# Fitting a nanobody to a DnaA-like domain

The target was a protein from Sphingomonadaceae bacteria, annotated as containing the C-terminal domain of the chromosomal replication initiator DnaA.

Target sequence: MDDLFPTQQIDRYASPQSLAEVTRAPVEVCKLIFEMGGCREGVEIIRSNARDMIVCEQRHAISWVARNYIGATFEQIGRALNLDHSVIVRSYARARLLRKMDPDFVDMSDRLSASVRRGTVQRTAARRGRL

Starting nanobody, 121 residues: QVQLQESGGGLVQPGGSLRLSCAASGRTSNIYYMSWFRQAPGKEREFVAVAFWRGGSTFYADSVQGRFTVSRDDAKNTVYLQMNSLKPEDTAVYYCAIAILRGYFIEDFYWGQGTQVTVSS

Structure prediction before any mutation:
């Protein structure tokens, strides 16, 4: 192992910004993942190939919120979640079904979308203040 | 809060086996998962395995898939890591972690103090 700067290993899971930089996904999508995962470990598991029902529903909710409230493409969401975009298409479709049939999923995805609206307002102001 | 007690580490020859245990005590309702991480000297801590509480699914890092098995004892809030076909590259401090869920969001994480596993000739 020979990194140019090995003592400061780049930790893609240190923050939403670090993840966005490594994956080239929108930072807003990465923030959704951190909101659901809680911390570095949780984010790592969401981005893994774990097939637990709750992890899968978290990915469905992230995909739905990212598409509808951030406007991210399925490819961008796929990079953030470490999944092929075709998987994201199916996750989005599943989320739409779950929102019609599962009150707990509705509550989860509404809470997640609320975090985007709060972050979107703050982020939009910061971006525009720079320009 | 939650305390994690790890045990079962030690010295083993390549090709050997060890079984690690991690018992959770304290407030342990709503466990989402318990997991194992490891950290070799001079390296970043890395994921090893996870056992989810609801549904009972497990997931492994590629480097240990097929050699390690995570299992759990719900009555004791304990997770085990059976490590077979051990290699020198598996030498590390192994840490247990627990994630506590509220709804679909992770509320808290706790880490154990770690147990040393050394695989050497």
């Amino acid at each position: 192992m020979d990194d140019l700067f090995p003592t400061q290993q780049i930790d893609r899971y240190a923050s939403p910004q670090s993840l966005a930089e490594v994956t080239r996904a929108p930072v807003e999508v990465c923030k959704l993942i951190f909101e659901m995962g809680g911390c570095r470990e949780g984010v790592e598991i969401i981005r893994s190939n774990a097939r637990d029902m709750i992890v899968c529903e978290q990915r469905h909710a992230i995909s739905w919120v990212a598409r509808n409230y951030i406007g991210a493409t399925f490819e961008q969401i796929g990079r953030a979640l470490n999944l092929d975009h075709s998987v994201i298409v199916r996750s989005y479709a599943r989320a739409r079904l779950l929102r019609k049939m599962d009150p707990d999923f509705v509550d989860m995805s509404d809470r997640l979308s609320a975090s985007v609206r709060r972050g979107t307002v703050q982020r939009t102001a910061a971006r525009r203040g720079r320009l | 809060q939650v305390q994690l007690q790890e045990s079962g580490g030690g010295l083993v020859q390549p090709g050997g086996s060890l079984r690690l245990s991690c018992a959770a005590s304290g407030r342990t309702s709503n466990i989402y998962y318990m997991s194992w991480f490891r950290q070799a000297p001079g390296k970043e801590r890395e994921f090893v395995a996870v056992a989810f509480w609801r549904g009972g699914s497990t997931f492994y890092a590629d480097s240990v898939q097929g050699r390690f098995t995570v299992s759990r004892d719900d009555a004791k809030n304990t997770v085990y890591l059976q490590m077979n076909s051990l290699k020198p590259e598996d030498t590390a401090v192994y840490y247990c972690a627990i994630a506590i869920l509220r709804g679909y969001f992770i509320e808290d994480f706790y880490w154990g103090q770690g147990t040393q596993v050394t695989v050497s000739s």

The site took in the target's helices and loops from E35 to Q58, along with a helical patch around M108 and R111. The nanobody met it with its three binding loops (CDR1, CDR2 and CDR3) and part of its framework. Numbering is sequential along each chain and follows no antibody scheme.

Every structure and binding outcome here came from computation rather than experiment. A script made each design by changing the best nanobody so far, called the template.

## The loops facing target I45 and I54

The first design made L101->T in CDR3, where leucine had only grazed target I54. With this change, the nanobody was predicted to grip about as tightly as the template, which stayed in place. Threonine found no lasting contact, and there had probably been little to lose.

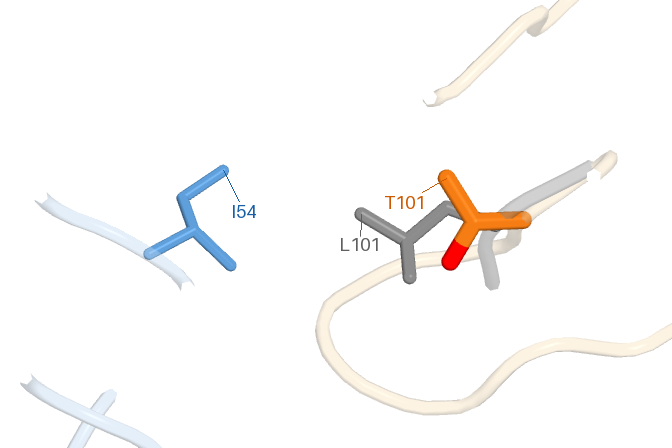
L101->T beside target I54, with the old side chain in gray, the new one in orange and the target in blue. In every panel, a dashed line is a polar contact in that particular model; a bond that most other predictions lack is treated as absent in the text.

Next came Y33->M in CDR1, replacing a tyrosine that rested against target I45. This did not appreciably alter predicted binding, and tyrosine was kept. Methionine lay against the same isoleucine, suggesting that either side chain could supply a nonpolar surface there.

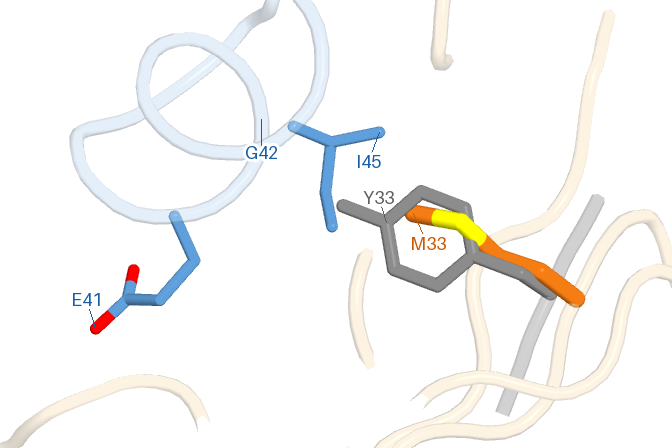
Y33->M with target E41, G42 and I45.

## CDR2 and CDR3 around target D52, G37 and I54

The third design combined S57->T/I106->V. The serine in CDR2 had brushed target D52, while the isoleucine in CDR3 had rested on target G37. The pair was classed as strongly affinity-enhancing in the prediction and became the template.

V106 stayed against G37, and its backbone formed a hydrogen bond with that of target M36. Valine is one carbon smaller than isoleucine, which may have let the two main chains settle closer together. T57 still only brushed D52. This design alone could not divide the credit between the changes.

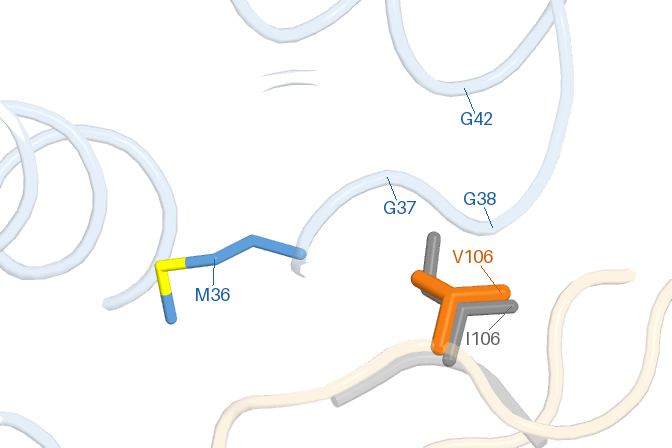
I106->V with target M36, G37, G38 and G42.

L101->I followed, at a leucine that in the new template sat against target I54. Carrying this change, the nanobody improved in predicted binding, and the design became the template.

Isoleucine also sat against I54, while a salt bridge between nanobody E107 and target R111 disappeared. These contacts did not explain the gain. Isoleucine's shape may have fitted better, though threonine, branched at the same carbon but smaller and polar, had brought no benefit in the starting nanobody.

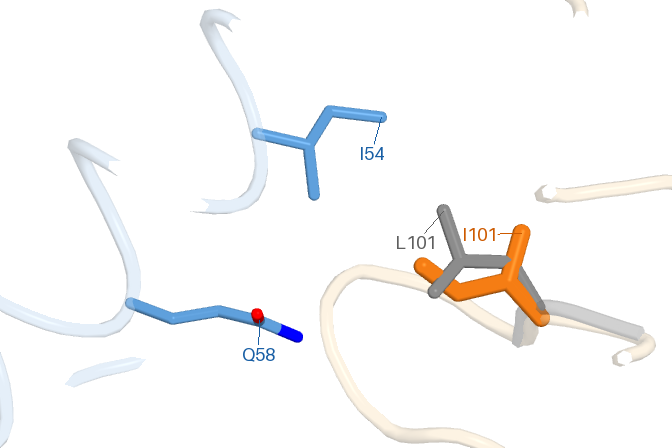
L101->I with target I54 and Q58.

The next design made T57->S, restoring the original residue where threonine had lightly touched target D52. Binding was predicted to weaken sharply, so threonine stayed.

Serine touched D52 just as lightly, leaving the contacts silent on the cause. Still, this reversal isolated position 57 and showed that threonine mattered in this template. Its extra methyl group may have steadied the local backbone or the direction of its hydroxyl.

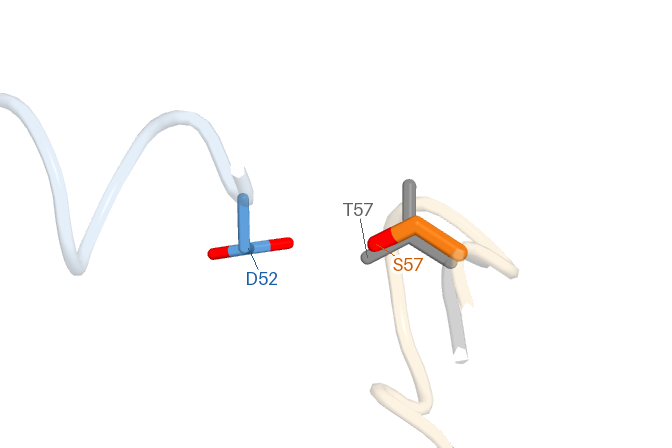
T57->S beside target D52.

## The rim of the interface in CDR3 and CDR1

R102->L replaced a CDR3 arginine that had no persistent contact with the target. The change reduced predicted binding and was dropped.

Leucine grazed target R111, and nanobody R54 came to lie against target I54. Neither contact accounted for the decline. One possibility is that a charged side chain suited this position better than a greasy one with little to bury itself against.

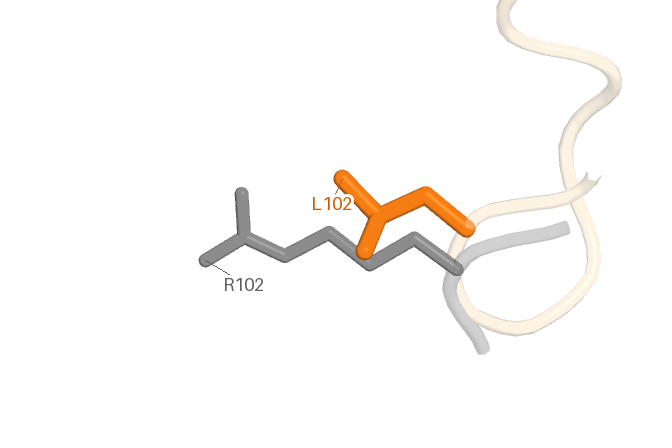
R102->L, with no target residue close enough to be drawn.

Y32->G removed a CDR1 side chain that leaned on target I54 and made hydrogen bonds to target Q58 and the backbone of target V55. The computed verdict was affinity-enhancing, and this design became the template.

Glycine only skimmed I54, but contacts shifted elsewhere. Nanobody T57 gained a hydrogen bond to target D52, and nanobody E44 and E107 formed salt bridges with target R40 and R111, respectively. Nanobody Y104 lost its hydrogen bond to target E57 and its contact with target D104. The tyrosine at position 32 may have made its own contacts at the expense of a better overall seating.

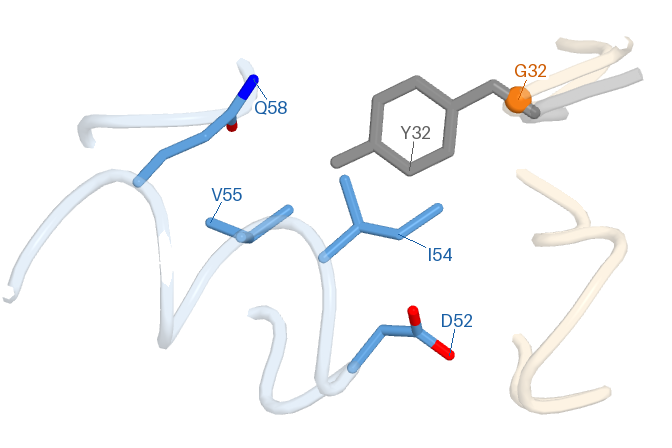
Y32->G with target D52, I54, V55 and Q58.

## CDR2 over target I45 to V55

F52->L/R54->L altered two CDR2 residues. The phenylalanine had spread across target I45, A50, D52 and V55, whereas the arginine had no stable partner. With both changes, the nanobody was expected to grip far more loosely than the template, which was retained.

L52 reached D52 and V55 but no longer I45 or A50, and L54 only brushed target D52 and I54. Hydrogen bonds appeared from the backbone of nanobody G55 to target D52 and from nanobody Y104 to target E57, while the salt bridge to target R40 broke. Losing the broad ring was a plausible cause, although the change at position 54 could have contributed.

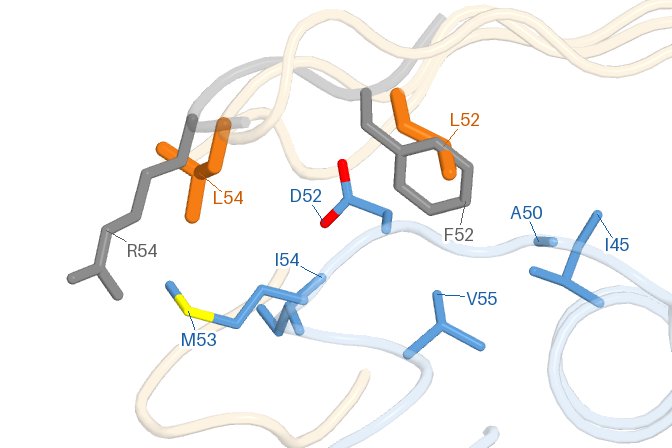
F52->L/R54->L with target I45, A50, D52, M53, I54 and V55.

F52->K then changed that same ring, lying across target I45, A50, D52 and V55, on its own. Carrying lysine, the nanobody was greatly impaired in predicted binding, and phenylalanine stayed.

Lysine held no lasting contact, even with the oppositely charged D52 in this patch. Nanobody T57 lost its hydrogen bond to D52, nanobody F37 picked up target E44 and I45, and the nanobody's own E44 switched its salt bridge from target R40 to R12. Both replacements at position 52 were consistent with a largely nonpolar patch that favored a wide, flat side chain.

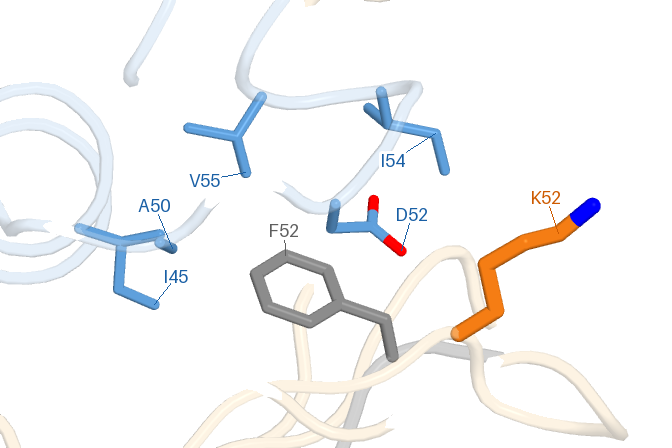
F52->K with target I45, A50, D52, I54 and V55.

## Target G37, its neighbors and the M108 patch

F59->P/V106->L spanned CDR2 and CDR3. F59 had covered target S48, N49 and A50, while V106 had nestled against target G37 and G38 with its backbone bonded to target M36. With the pair introduced, modelled binding weakened greatly, and neither change was kept.

Proline retained S48 and A50 but lost N49. Leucine shifted to target G38 and C39, giving up the backbone hydrogen bond. The salt bridge to target R40, the hydrogen bond to target D52 and the contact between nanobody I101 and target I54 also vanished. Proline may have strained the backbone, or leucine may have displaced CDR3, but the two effects could not be separated.

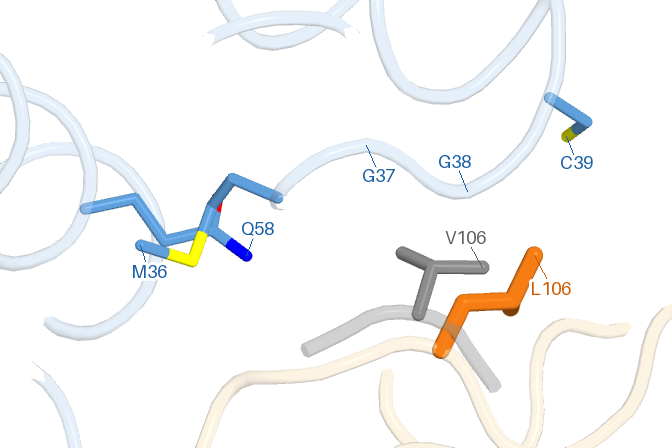
V106->L with target M36, G37, G38, C39 and Q58.

F105->L replaced a CDR3 ring that sat among target E35, M36, M108, R111 and L112. The nanobody was predicted to hold the target much more loosely, so the template stood.

Leucine made only glancing contact with M36, M108 and R111. Nanobody R102 gained a salt bridge to target D107 but also approached the like-charged R111, and nanobody F52 and Y104 lost their contacts with target I45 and I54, respectively. Being hydrophobic was apparently insufficient here, since leucine lacked the ring's reach.

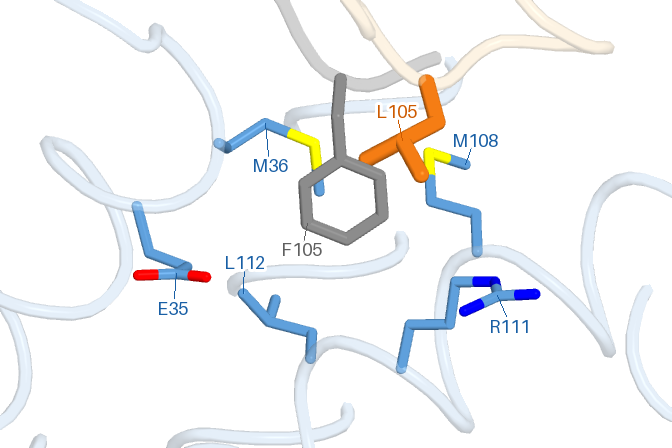
F105->L with target E35, M36, M108, R111 and L112.

V106->I put the original isoleucine back where valine had touched target G37 and G38 and bonded to the M36 backbone. This reduced predicted binding, and valine remained.

Isoleucine kept the hydrogen bond and the G37 contact but lost G38, so the bond alone could not explain valine's advantage. Glycines have no side chains and leave their main chain exposed, and compact valine probably matched this surface more closely than either larger residue tried.

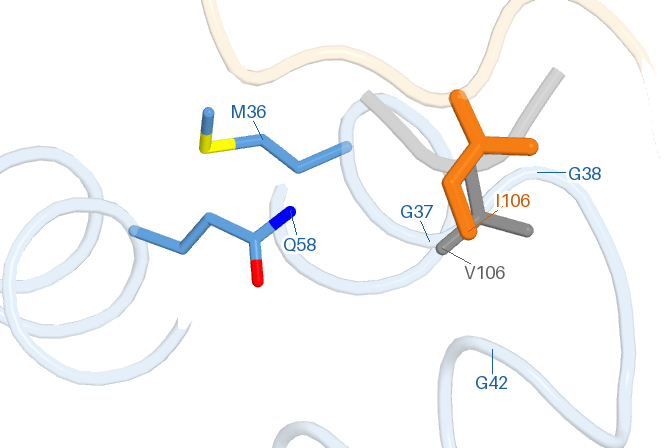
V106->I with target M36, G37, G38, G42 and Q58.

G32->Y/V106->I paired that reversal, at the valine against target M36 to G38, with one at the glycine that skimmed target I54. The prediction classed the pair as strongly affinity-reducing, and the template was unchanged.

Tyrosine again leaned on I54 and bonded to target Q58, while isoleucine kept only G37. Nanobody Y104 regained its earlier contacts, but the hydrogen bond to target D52 and the salt bridge to target R111 were lost. The drop exceeded that for V106->I alone, supporting the idea that tyrosine at position 32 interfered with contacts elsewhere.

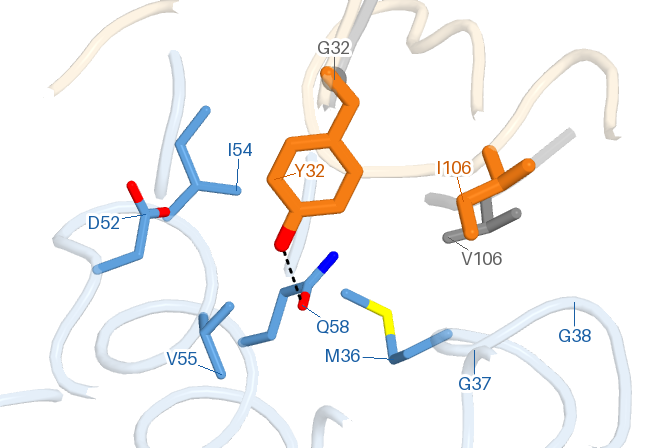
G32->Y/V106->I with target M36, G37, G38, D52, I54, V55 and Q58.

## The helices bearing target I45 and R111

V50->W put tryptophan in CDR2, where valine had only just reached target I45. Carrying it, the nanobody was severely impaired in computed binding, and valine was kept.

Tryptophan pressed against target E44, I45 and S48, and nanobody Y104 bonded to target E57. However, nanobody I101 came away from target I54, and nanobody V106 from target G38. The bulky ring may have acted as a wedge, adding local contact while disturbing the fit of CDR3.

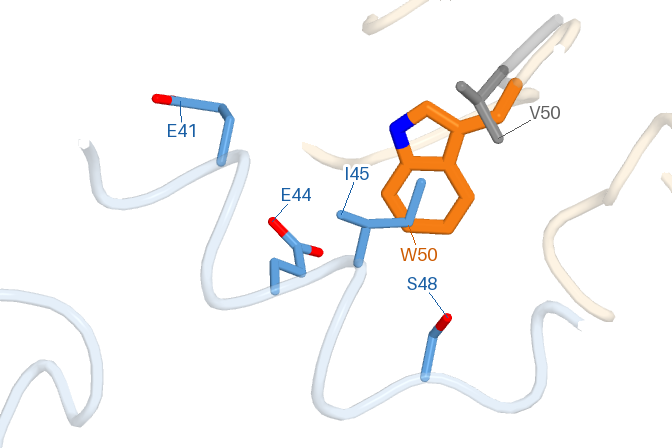
V50->W with target E41, E44, I45 and S48.

F105->Q placed a polar side chain where the ring had met target E35, M36, M108, R111 and L112. Binding was predicted to weaken, and phenylalanine stayed.

Glutamine lay against M36 and M108 and made hydrogen bonds to R111 and the E35 backbone. It missed L112, and the salt bridges to target R40 and R111 were lost. Its hydrogen bonds may explain why it cost less than leucine, though they apparently could not replace the ring's packing.

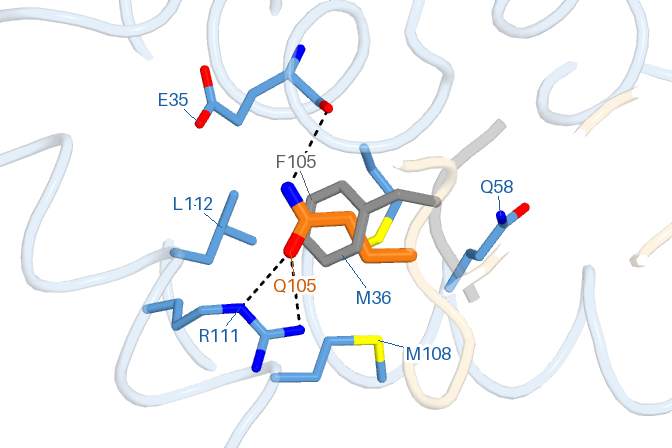
F105->Q with target E35, M36, Q58, M108, R111 and L112.

## The whole interface

The best design was the template established by Y32->G. It carried Y32->G/S57->T/L101->I/I106->V and was predicted to bind far better than the starting nanobody, with a confidently modelled interface.

Final sequence: QVQLQESGGGLVQPGGSLRLSCAASGRTSNIGYMSWFRQAPGKEREFVAVAFWRGGTTFYADSVQGRFTVSRDDAKNTVYLQMNSLKPEDTAVYYCAIAIIRGYFVEDFYWGQGTQVTVSS

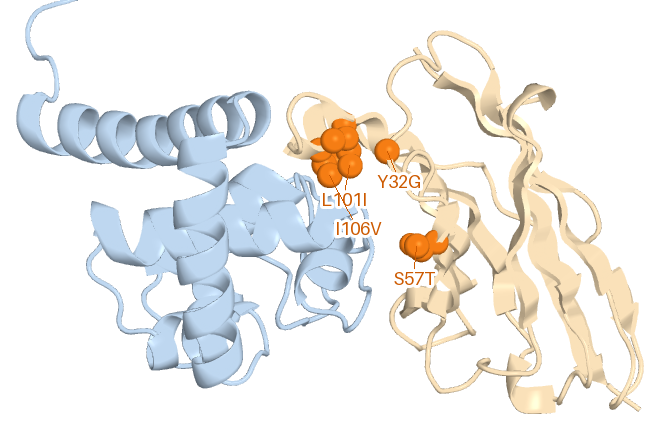
The final complex, with the target in pale blue, the nanobody in pale orange and the side chains that differ from the start as orange spheres.

The predictions favored two aromatic anchors on the nanobody: F52 across target I45, A50, D52 and V55, and F105 among target M36, M108, R111 and L112. Around them, they preferred compact valine at 106 against target G37 and G38, threonine at 57 beside target D52, and isoleucine at 101 against target I54. Glycine was preferred to tyrosine at 32, and arginine to leucine at 102, while position 33 tolerated methionine. Nanobody F59, Y104 and F109 and the salt bridges from E44 and E107 also lined the interface, although none was tested alone.

The changes to avoid, by these predictions, were trading either anchor ring for an aliphatic, polar or charged side chain, and adding bulk at 32, 50 or 106. On this target, extra contacts at one residue could come with a poorer modelled fit across the rest of the site.